Client: A glutamate sits amid hydrophobic side chains on a mostly helical face of my target, a DUF2935 domain-containing protein from Eubacteriales. The sequence may cover just one domain.

Target: MYCYTYLPSLECGLRELILWSEISSQHPVFFINVAQCLNLNLTPQIVADLNRMKNCFNSINNEARPLLSLLTYQNHIDYSLAHSTSQLMQQFLHYDQELLAFIQHLKAYGQNQPVWQTLVSHIENEQIYMYRLISTLREQIFQSQQPPNMMPPKPP

Starting nanobody: QVQLQESGGGLVQAGGSLKLSCTASGLTFPTVQMGWFRQIARKKREFVASIVWYVSYTNYLDSVKGRFIISRDDAKNTLYLQMNSLKPEDTAVYYCAAQEFNLKNFGSPNFDYWGQGTQVTVSS

In silico complex, binder last:
């Protein structure tokens, strides 16, 4: 989890982002497959939403892998590499917080199905862990106390 | 219809405390995050604090960090802002804002709903 020096911290952060974006891309697949095995009738919209979330997390994974390769090849850090890593971490956090809200919908399915409820709770706890991990890593690596919102607030 | 109702504003002397509340009603989908913004006269609205609802992860404007505490009560769909050690420069209209889950723009951090605001006045 924690990295001890500045240069290994960026590499460590990229490796964690790659790992957890891959895991996060598989969680929607687990929901779809387990619901099907349990004959829980997820609506077509919920299935489409889950597949969209899978693709969003996989996109982060696909973008992060070349950054790690570039970092190890150059054997130094430049601004563009650090900025791109910070932006991908922010994007992961935005997807994670929305997935956590979506999981509340999934709890309504299979209310009397303990396998489903255990799966949903387990994945919720993992996504909460990832949020705190990636938030902490982003703050430590870039010394940012507030991740920027992607949009300014709208007036009433 | 989604409504955000703020309460708890008022007049207080410098060094004093106020606690703002914001109750959300009419939400069809779960809350992603909620936050507080403020508008000081003749200035742009600025971010004060936010909480990611199901993580309880908080963010603060640097100038209020350590003095303001954001919190939430999920059962009541209510957001709070405990404001301590208030200064005259904290005088503003405080707005509650909420992001509802919406996959139309998945990953966008937009706040979808806004309250009418509550006045906080801190006198010297």
């Amino acid at each position: 989890m924690y990295c001890y020096t500045y240069l290994p911290s960026l590499e460590c952060g990229l490796r964690e982002l790659i790992l957890w974006s891959e895991i996060s891309s598989q969680h929607p697949v687990f929901f779809i497959n387990v619901a099907q095995c349990l004959n829980l009738n997820l609506t077509p919209q919920i299935v489409a939403d889950l597949n969209r979330m899978k693709n969003c997390f996989n996109s982060i994974n696909n973008e992060a892998r070349p950054l790690l390769s570039l970092l190890t090849y150059q054997n130094h850090i430049d601004y563009s590499l650090a900025h791109s890593t910070s932006q991908l971490m922010q994007q992961f956090l935005h997807y994670d917080q929305e997935l956590l809200a979506f999981i509340q919908h999934l709890k309504a399915y299979g209310q009397n199905q303990p396998v489903w409820q255990t799966l949903v709770s387990h994945i919720e706890n993992e996504q909460i862990y990832m949020y705190r991990l990636i938030s902490t890593l982003r703050e430590q690596i870039f010394q940012s106390q507030q991740p920027p919102n992607m949009m300014p607030p709208k007036p009433p | 219809q989604v409504q955000l109702q703020e309460s708890g504003g008022g007049l207080v002397q410098a060094g004093g405390s106020l606690k703002l509340s914001c109750t959300a009603s009419g939400l069809t989908f779960p809350t992603v995050q909620m936050g507080w913004f403020r508008q000081i006269a003749r200035k742009k609205r600025e971010f004060v604090a936010s909480i990611v609802w199901y993580v309880s992860y908080t963010n603060y404007l640097d100038s209020v960090k350590g003095r303001f505490i954001i919190s939430r009560d999920d059962a009541k769909n209510t957001l709070y802002l405990q404001m301590n050690s208030l200064k005259p420069e904290d005088t503003a209209v405080y707005y509650c804002a909420a992001q509802e889950f919406n996959l139309k723009n998945f990953g966008s951090p937009n706040f979808d709903y806004w309250g009418q605001g509550t006045q906080v006045t801190v006198s010297s």

How do they meet?

Consultant: The structures and binding effects here all come from computation, not measurement. With each chain numbered sequentially, without an antibody scheme, that glutamate is the target's E98. The binder's CDR3 surrounds it and reaches toward D49 and H94. CDR1 lies near the target's A101, and CDR2 near Y131.

Client: How would binding shift if the binder took on P109→S in CDR3?

Consultant: It would probably strengthen. P109 packs against the target's H94 and M150. Serine gives up M150 but stays against H94 and adds a hydrogen bond to it, so a small polar group seems to suit this histidine. This design becomes the parent sequence.

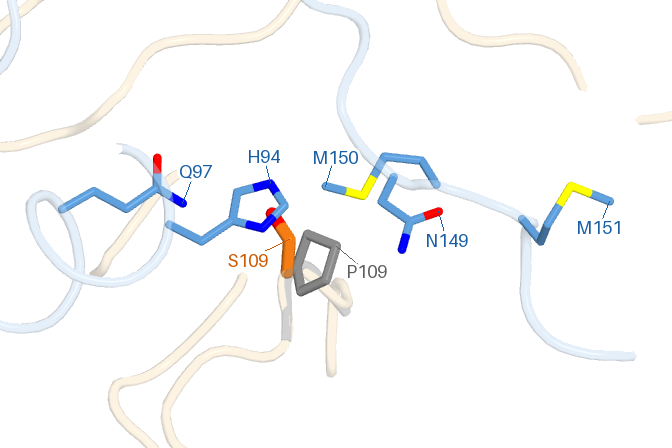
P109→S near the target's H94 and M150, with the old side chain gray, the new one orange and target residues blue. Dashes in these pictures mark polar contacts in a single prediction; the text counts only contacts that most of the models share.

Client: How would you classify the effect of G107→W, also in CDR3?

Consultant: As a large predicted decrease. In the parent sequence, the backbone of G107 hydrogen-bonds to the target's Q91 and E98. With tryptophan, no reliable binding arrangement emerges. The loop probably lies too close to the target to admit a side chain, so glycine stays.

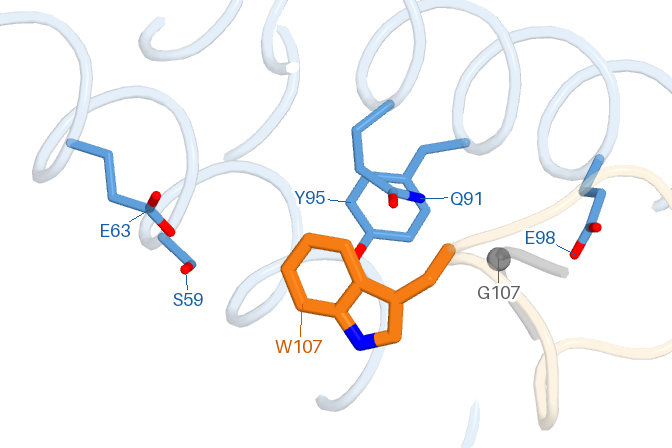
G107→W laid onto the earlier pose, near the target's Q91, Y95 and E98.

Client: Does binding rise after L103→S in the same loop?

Consultant: Yes, it is predicted to rise greatly. L103 rests against the target's D49, a hydrophobic side chain beside a charged one. Serine hydrogen-bonds to D49 instead and keeps the backbone bond to R52, while the binder's V32 gains contact with the target's A101. Giving the carboxylate a polar partner likely explains the benefit. The parent sequence now carries both S103 and S109.

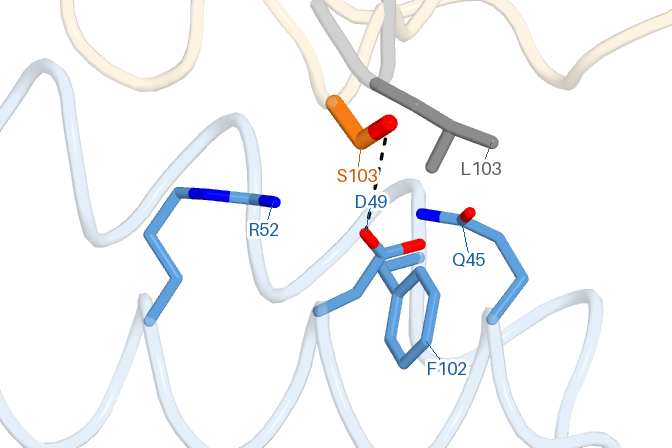
L103→S beside the target's D49 and R52.

Client: Might a G107→R design bind more poorly?

Consultant: Yes, much poorer binding is expected. Arginine could in principle pair with the target's E98, but the complex becomes uncertain, with no assurance that glycine's backbone bonds to Q91 and E98 survive. As with tryptophan, room or backbone flexibility seems to be the limit.

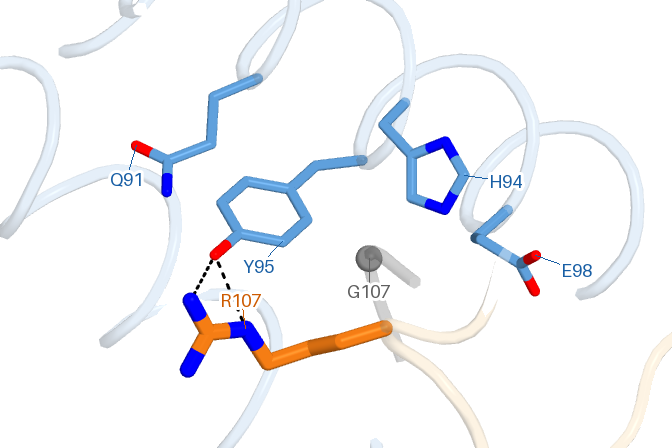
G107→R near the target's Q91, H94 and E98.

Client: What shift would N59→D in CDR2 bring?

Consultant: Probably little or none. N59 only grazes the target's Q145, and aspartate has no lasting contact. A similarly sized residue at the edge of the interface apparently has little to lose or gain, even with a new charge. The parent sequence keeps N59.

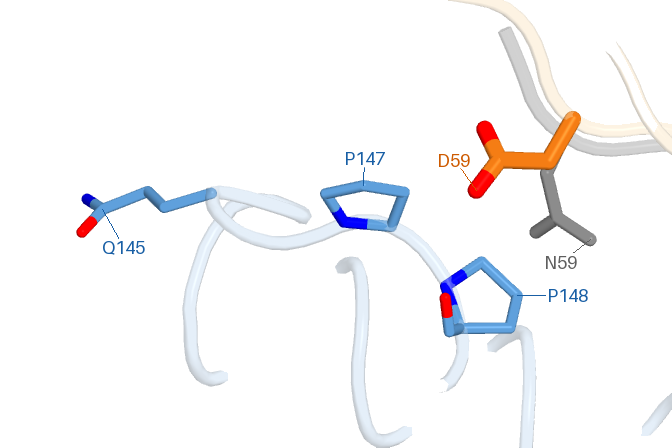
N59→D near the target's Q145 and P147.

Client: Is binding increased, decreased or unchanged by V52→F in CDR2?

Consultant: Sharply decreased, in the prediction. V52 nestles against the target's Q97 and Y131. Although phenylalanine might stack with a tyrosine, this design finds no dependable placement. The space probably fits a compact side chain and cannot take a ring.

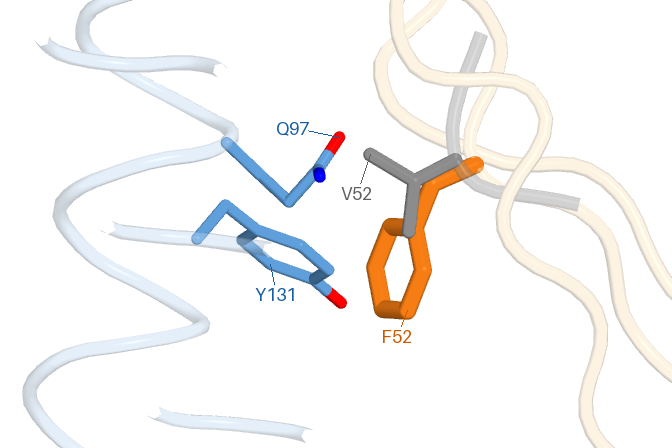
V52→F beside the target's Q97 and Y131.

Client: Does binding go up with V55→I, further along CDR2?

Consultant: No, it is predicted to fall. V55 packs against the target's I128, Y131 and R132, with a backbone hydrogen bond to R132. Isoleucine keeps that bond and the I128 and Y131 contacts, but trades packing on R132 for L100. The extra carbon seems to disturb a close fit, so valine stays.

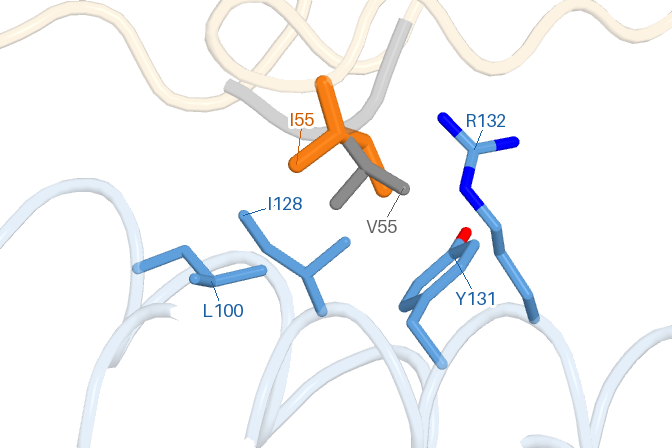
V55→I among the target's L100, I128, Y131 and R132.

Client: Would you expect poorer binding from Y54→S next door?

Consultant: Yes, far poorer binding is predicted. Y54 lies against the target's A101 and Q104, and the serine design has no credible bound position. Serine retains a hydroxyl but cannot cover the helix as a ring does, which suggests that the broad surface is what matters.

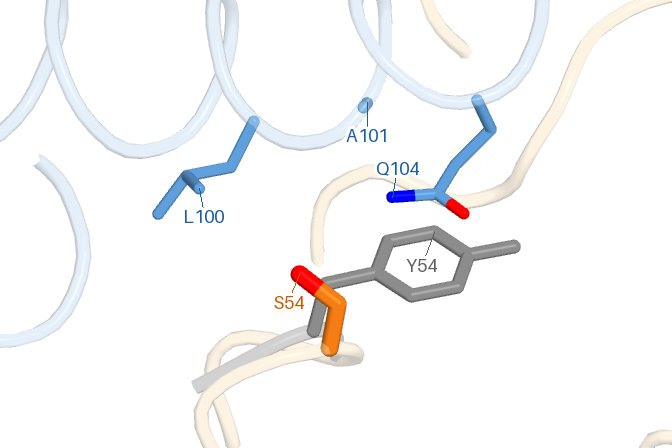
Y54→S laid onto the earlier pose, near the target's L100, A101 and Q104.

Client: How would binding respond to P30→H in CDR1?

Consultant: It would likely weaken greatly. P30 sits against the target's A101, Q104 and H105, whereas histidine leaves the docking unresolved. Proline offers a compact nonpolar surface and restrains the loop, and a larger, polar residue may sacrifice both.

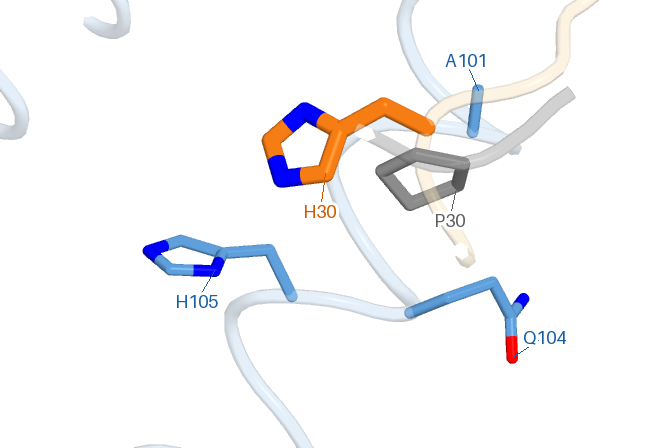
P30→H beside the target's A101, Q104 and H105.

Client: Where would you class F111→P in CDR3?

Consultant: As a steep predicted decrease. F111 has no persistent contact with the target, yet the proline design lacks a trustworthy pose. Target contacts do not explain this. The phenyl ring may support CDR3 from within the nanobody.

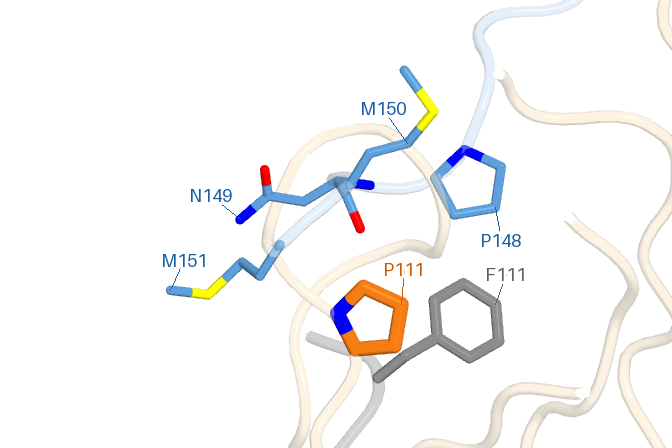
F111→P laid onto the earlier pose, near the target's P148, N149 and M150.

Client: Does S108→E, in that loop too, raise binding?

Consultant: No, computed binding falls a long way. S108 just brushes the target's E98, and with glutamate no convincing complex forms. A longer, negative side chain may be repelled by E98 or may crowd the loop, and this design cannot separate the two.

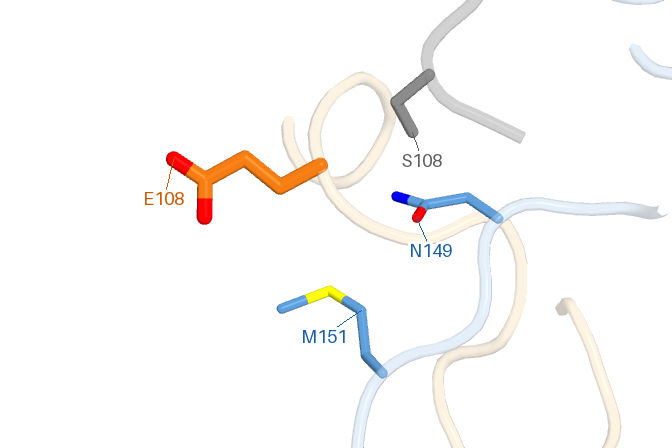
S108→E laid onto the earlier pose, near the target's N149 and M151.

Client: Might F111→L bind less well than the parent sequence?

Consultant: Yes, it is expected to bind much less well. Again there is no steady target contact to lose, and again the placement becomes unreliable. Leucine is hydrophobic and lacks proline's backbone restriction, so the two designs together suggest a need for phenylalanine's size or flat shape.

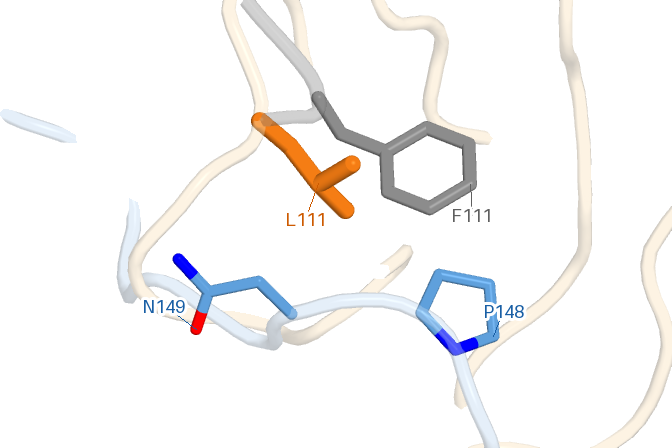
F111→L laid onto the earlier pose, near the target's P148 and N149.

Client: What would Y57→L in CDR2 do to binding?

Consultant: It would probably leave it about the same. Y57 packs against the target's Y131 and S135, and leucine retains only Y131. Nonpolar contact with that tyrosine appears sufficient, with the hydroxyl and the reach to S135 adding little. With no clear gain, Y57 stays.

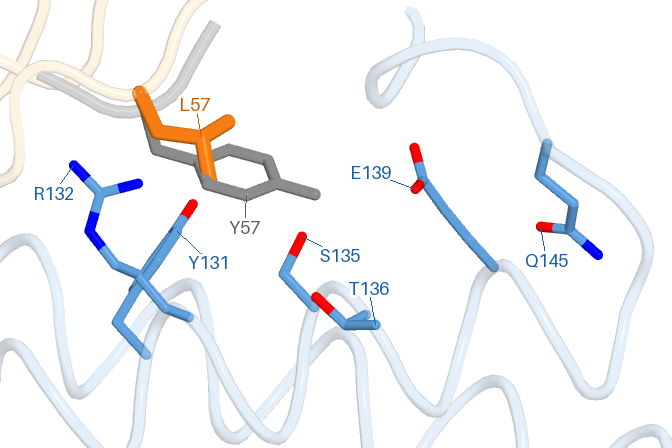
Y57→L beside the target's Y131 and S135.

Client: How would you classify V55→L?

Consultant: Predicted binding is greatly decreased. The nanobody settles in a different pose. Residue 55 leaves the target's I128, Y131 and R132 to pack against M53, C56 and E98, with a backbone bond to E98. These contacts reflect a relocated binder rather than a better local fit. Leucine, like isoleucine, may be too large for valine's place.

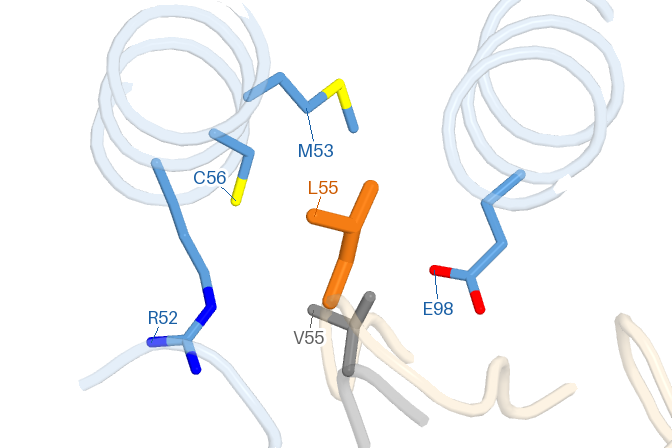
V55→L with the old binder laid onto the new pose, near the target's M53, C56 and E98.

Client: Does binding rise with S50→L at the base of CDR2?

Consultant: No, it is predicted to drop steeply. S50 makes no regular contact with the target, but leucine leaves the binder without a well-defined position. The contacts offer no explanation, though the serine may help organize the nanobody's own binding surface.

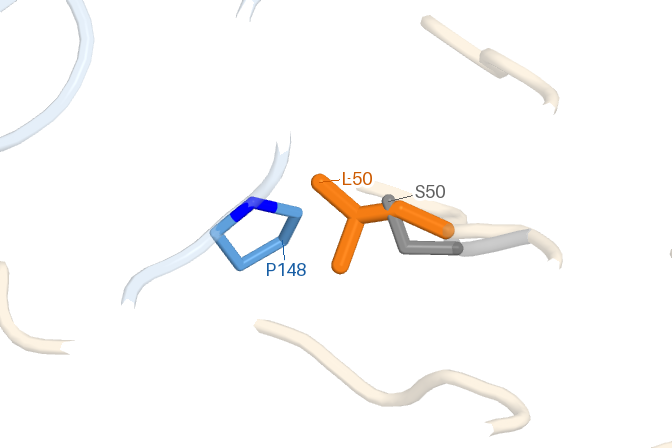
S50→L laid onto the earlier pose, near the target's P148.

Client: Might the smaller substitution S50→A bind more poorly?

Consultant: Yes, far poorer binding is expected, again with no secure pose and no direct contact to account for it. Alanine is smaller than serine, so bulk cannot explain both designs. Both remove the hydroxyl, which may make a hydrogen bond within the binder.

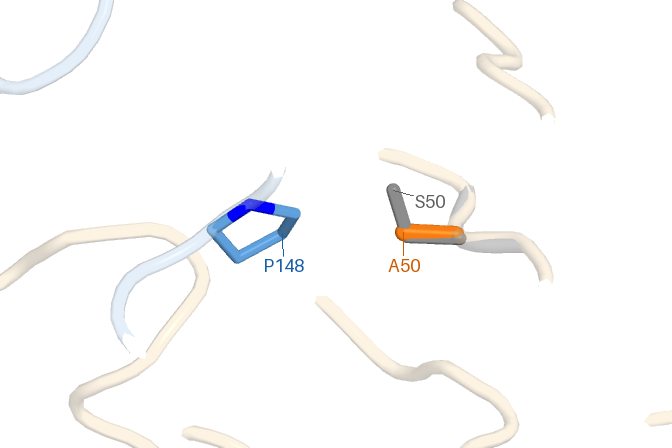
S50→A laid onto the earlier pose, near the target's P148.

Client: Which way would binding move with G107→D?

Consultant: It would likely weaken severely. Glycine's close backbone approach to the target's Q91 and E98 gives way to an uncertain complex. Repulsion from E98 could contribute, but aromatic, positive and negative replacements all fare badly, which points to a need for glycine itself.

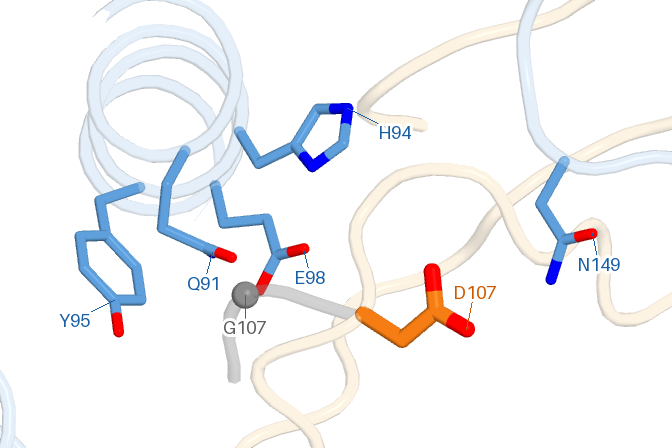
G107→D laid onto the earlier pose, near the target's Q91, H94 and E98.

Client: And how would you class V32→L in CDR1?

Consultant: As a large predicted decrease. V32 fits against the target's Q97, E98 and A101, while the leucine design has no reliable docking. The longer side chain probably holds the binder away from this helix, so the substitution is dropped.

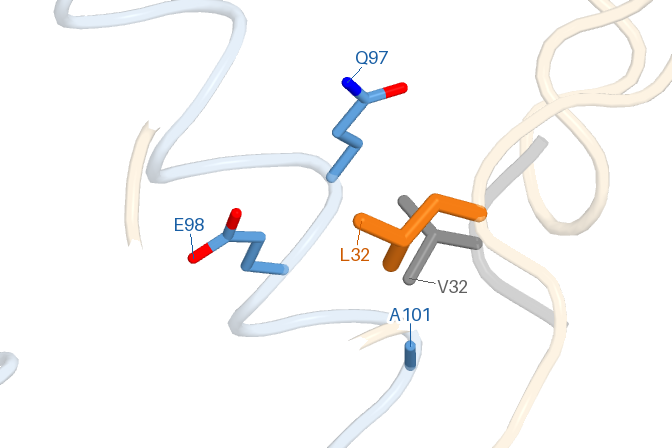
V32→L beside the target's Q97, E98 and A101.

Client: Which design comes out best overall?

Consultant: The one combining P109→S and L103→S. It has a confidently modelled interface and is predicted to bind far better than the starting nanobody.

Final sequence: QVQLQESGGGLVQAGGSLKLSCTASGLTFPTVQMGWFRQIARKKREFVASIVWYVSYTNYLDSVKGRFIISRDDAKNTLYLQMNSLKPEDTAVYYCAAQEFNSKNFGSSNFDYWGQGTQVTVSS

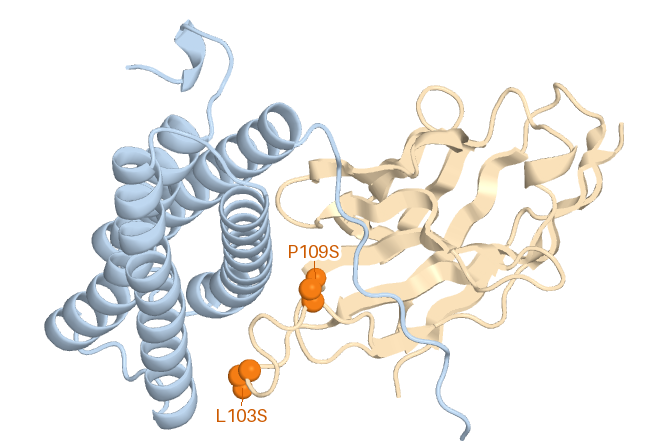
The whole final complex, with the target pale blue, the binder pale orange and the side chains that differ from the start as orange spheres.

Client: So what does this target want from a binder?

Consultant: The predictions favor a close, polar fit around the target's E98, which hydrogen-bonds to the binder's Q99 and to the backbone of G107 and S109. Position 107 is best left as glycine. Small hydrogen-bonding side chains suit 103 and 109, facing the target's D49 and H94. The binder's F101 and F106 cover the target's M53 and, between them, C56, Y95 and F102, although no substitution tests these two rings or Q99.

Along the rest of the site, the predictions favor compact nonpolar binder residues: P30 and V32 near the target's A101, and V52 and V55 against Y131. Binder position 54 appears to need a broad side chain such as tyrosine, while 57 accepts leucine and 59 accepts aspartate.

They argue against enlarging those valines, putting histidine at 30, or placing glutamate at 108 near the target's E98. They also favor keeping the binder's S50 and F111, which seem to support the interface without steadily touching the target.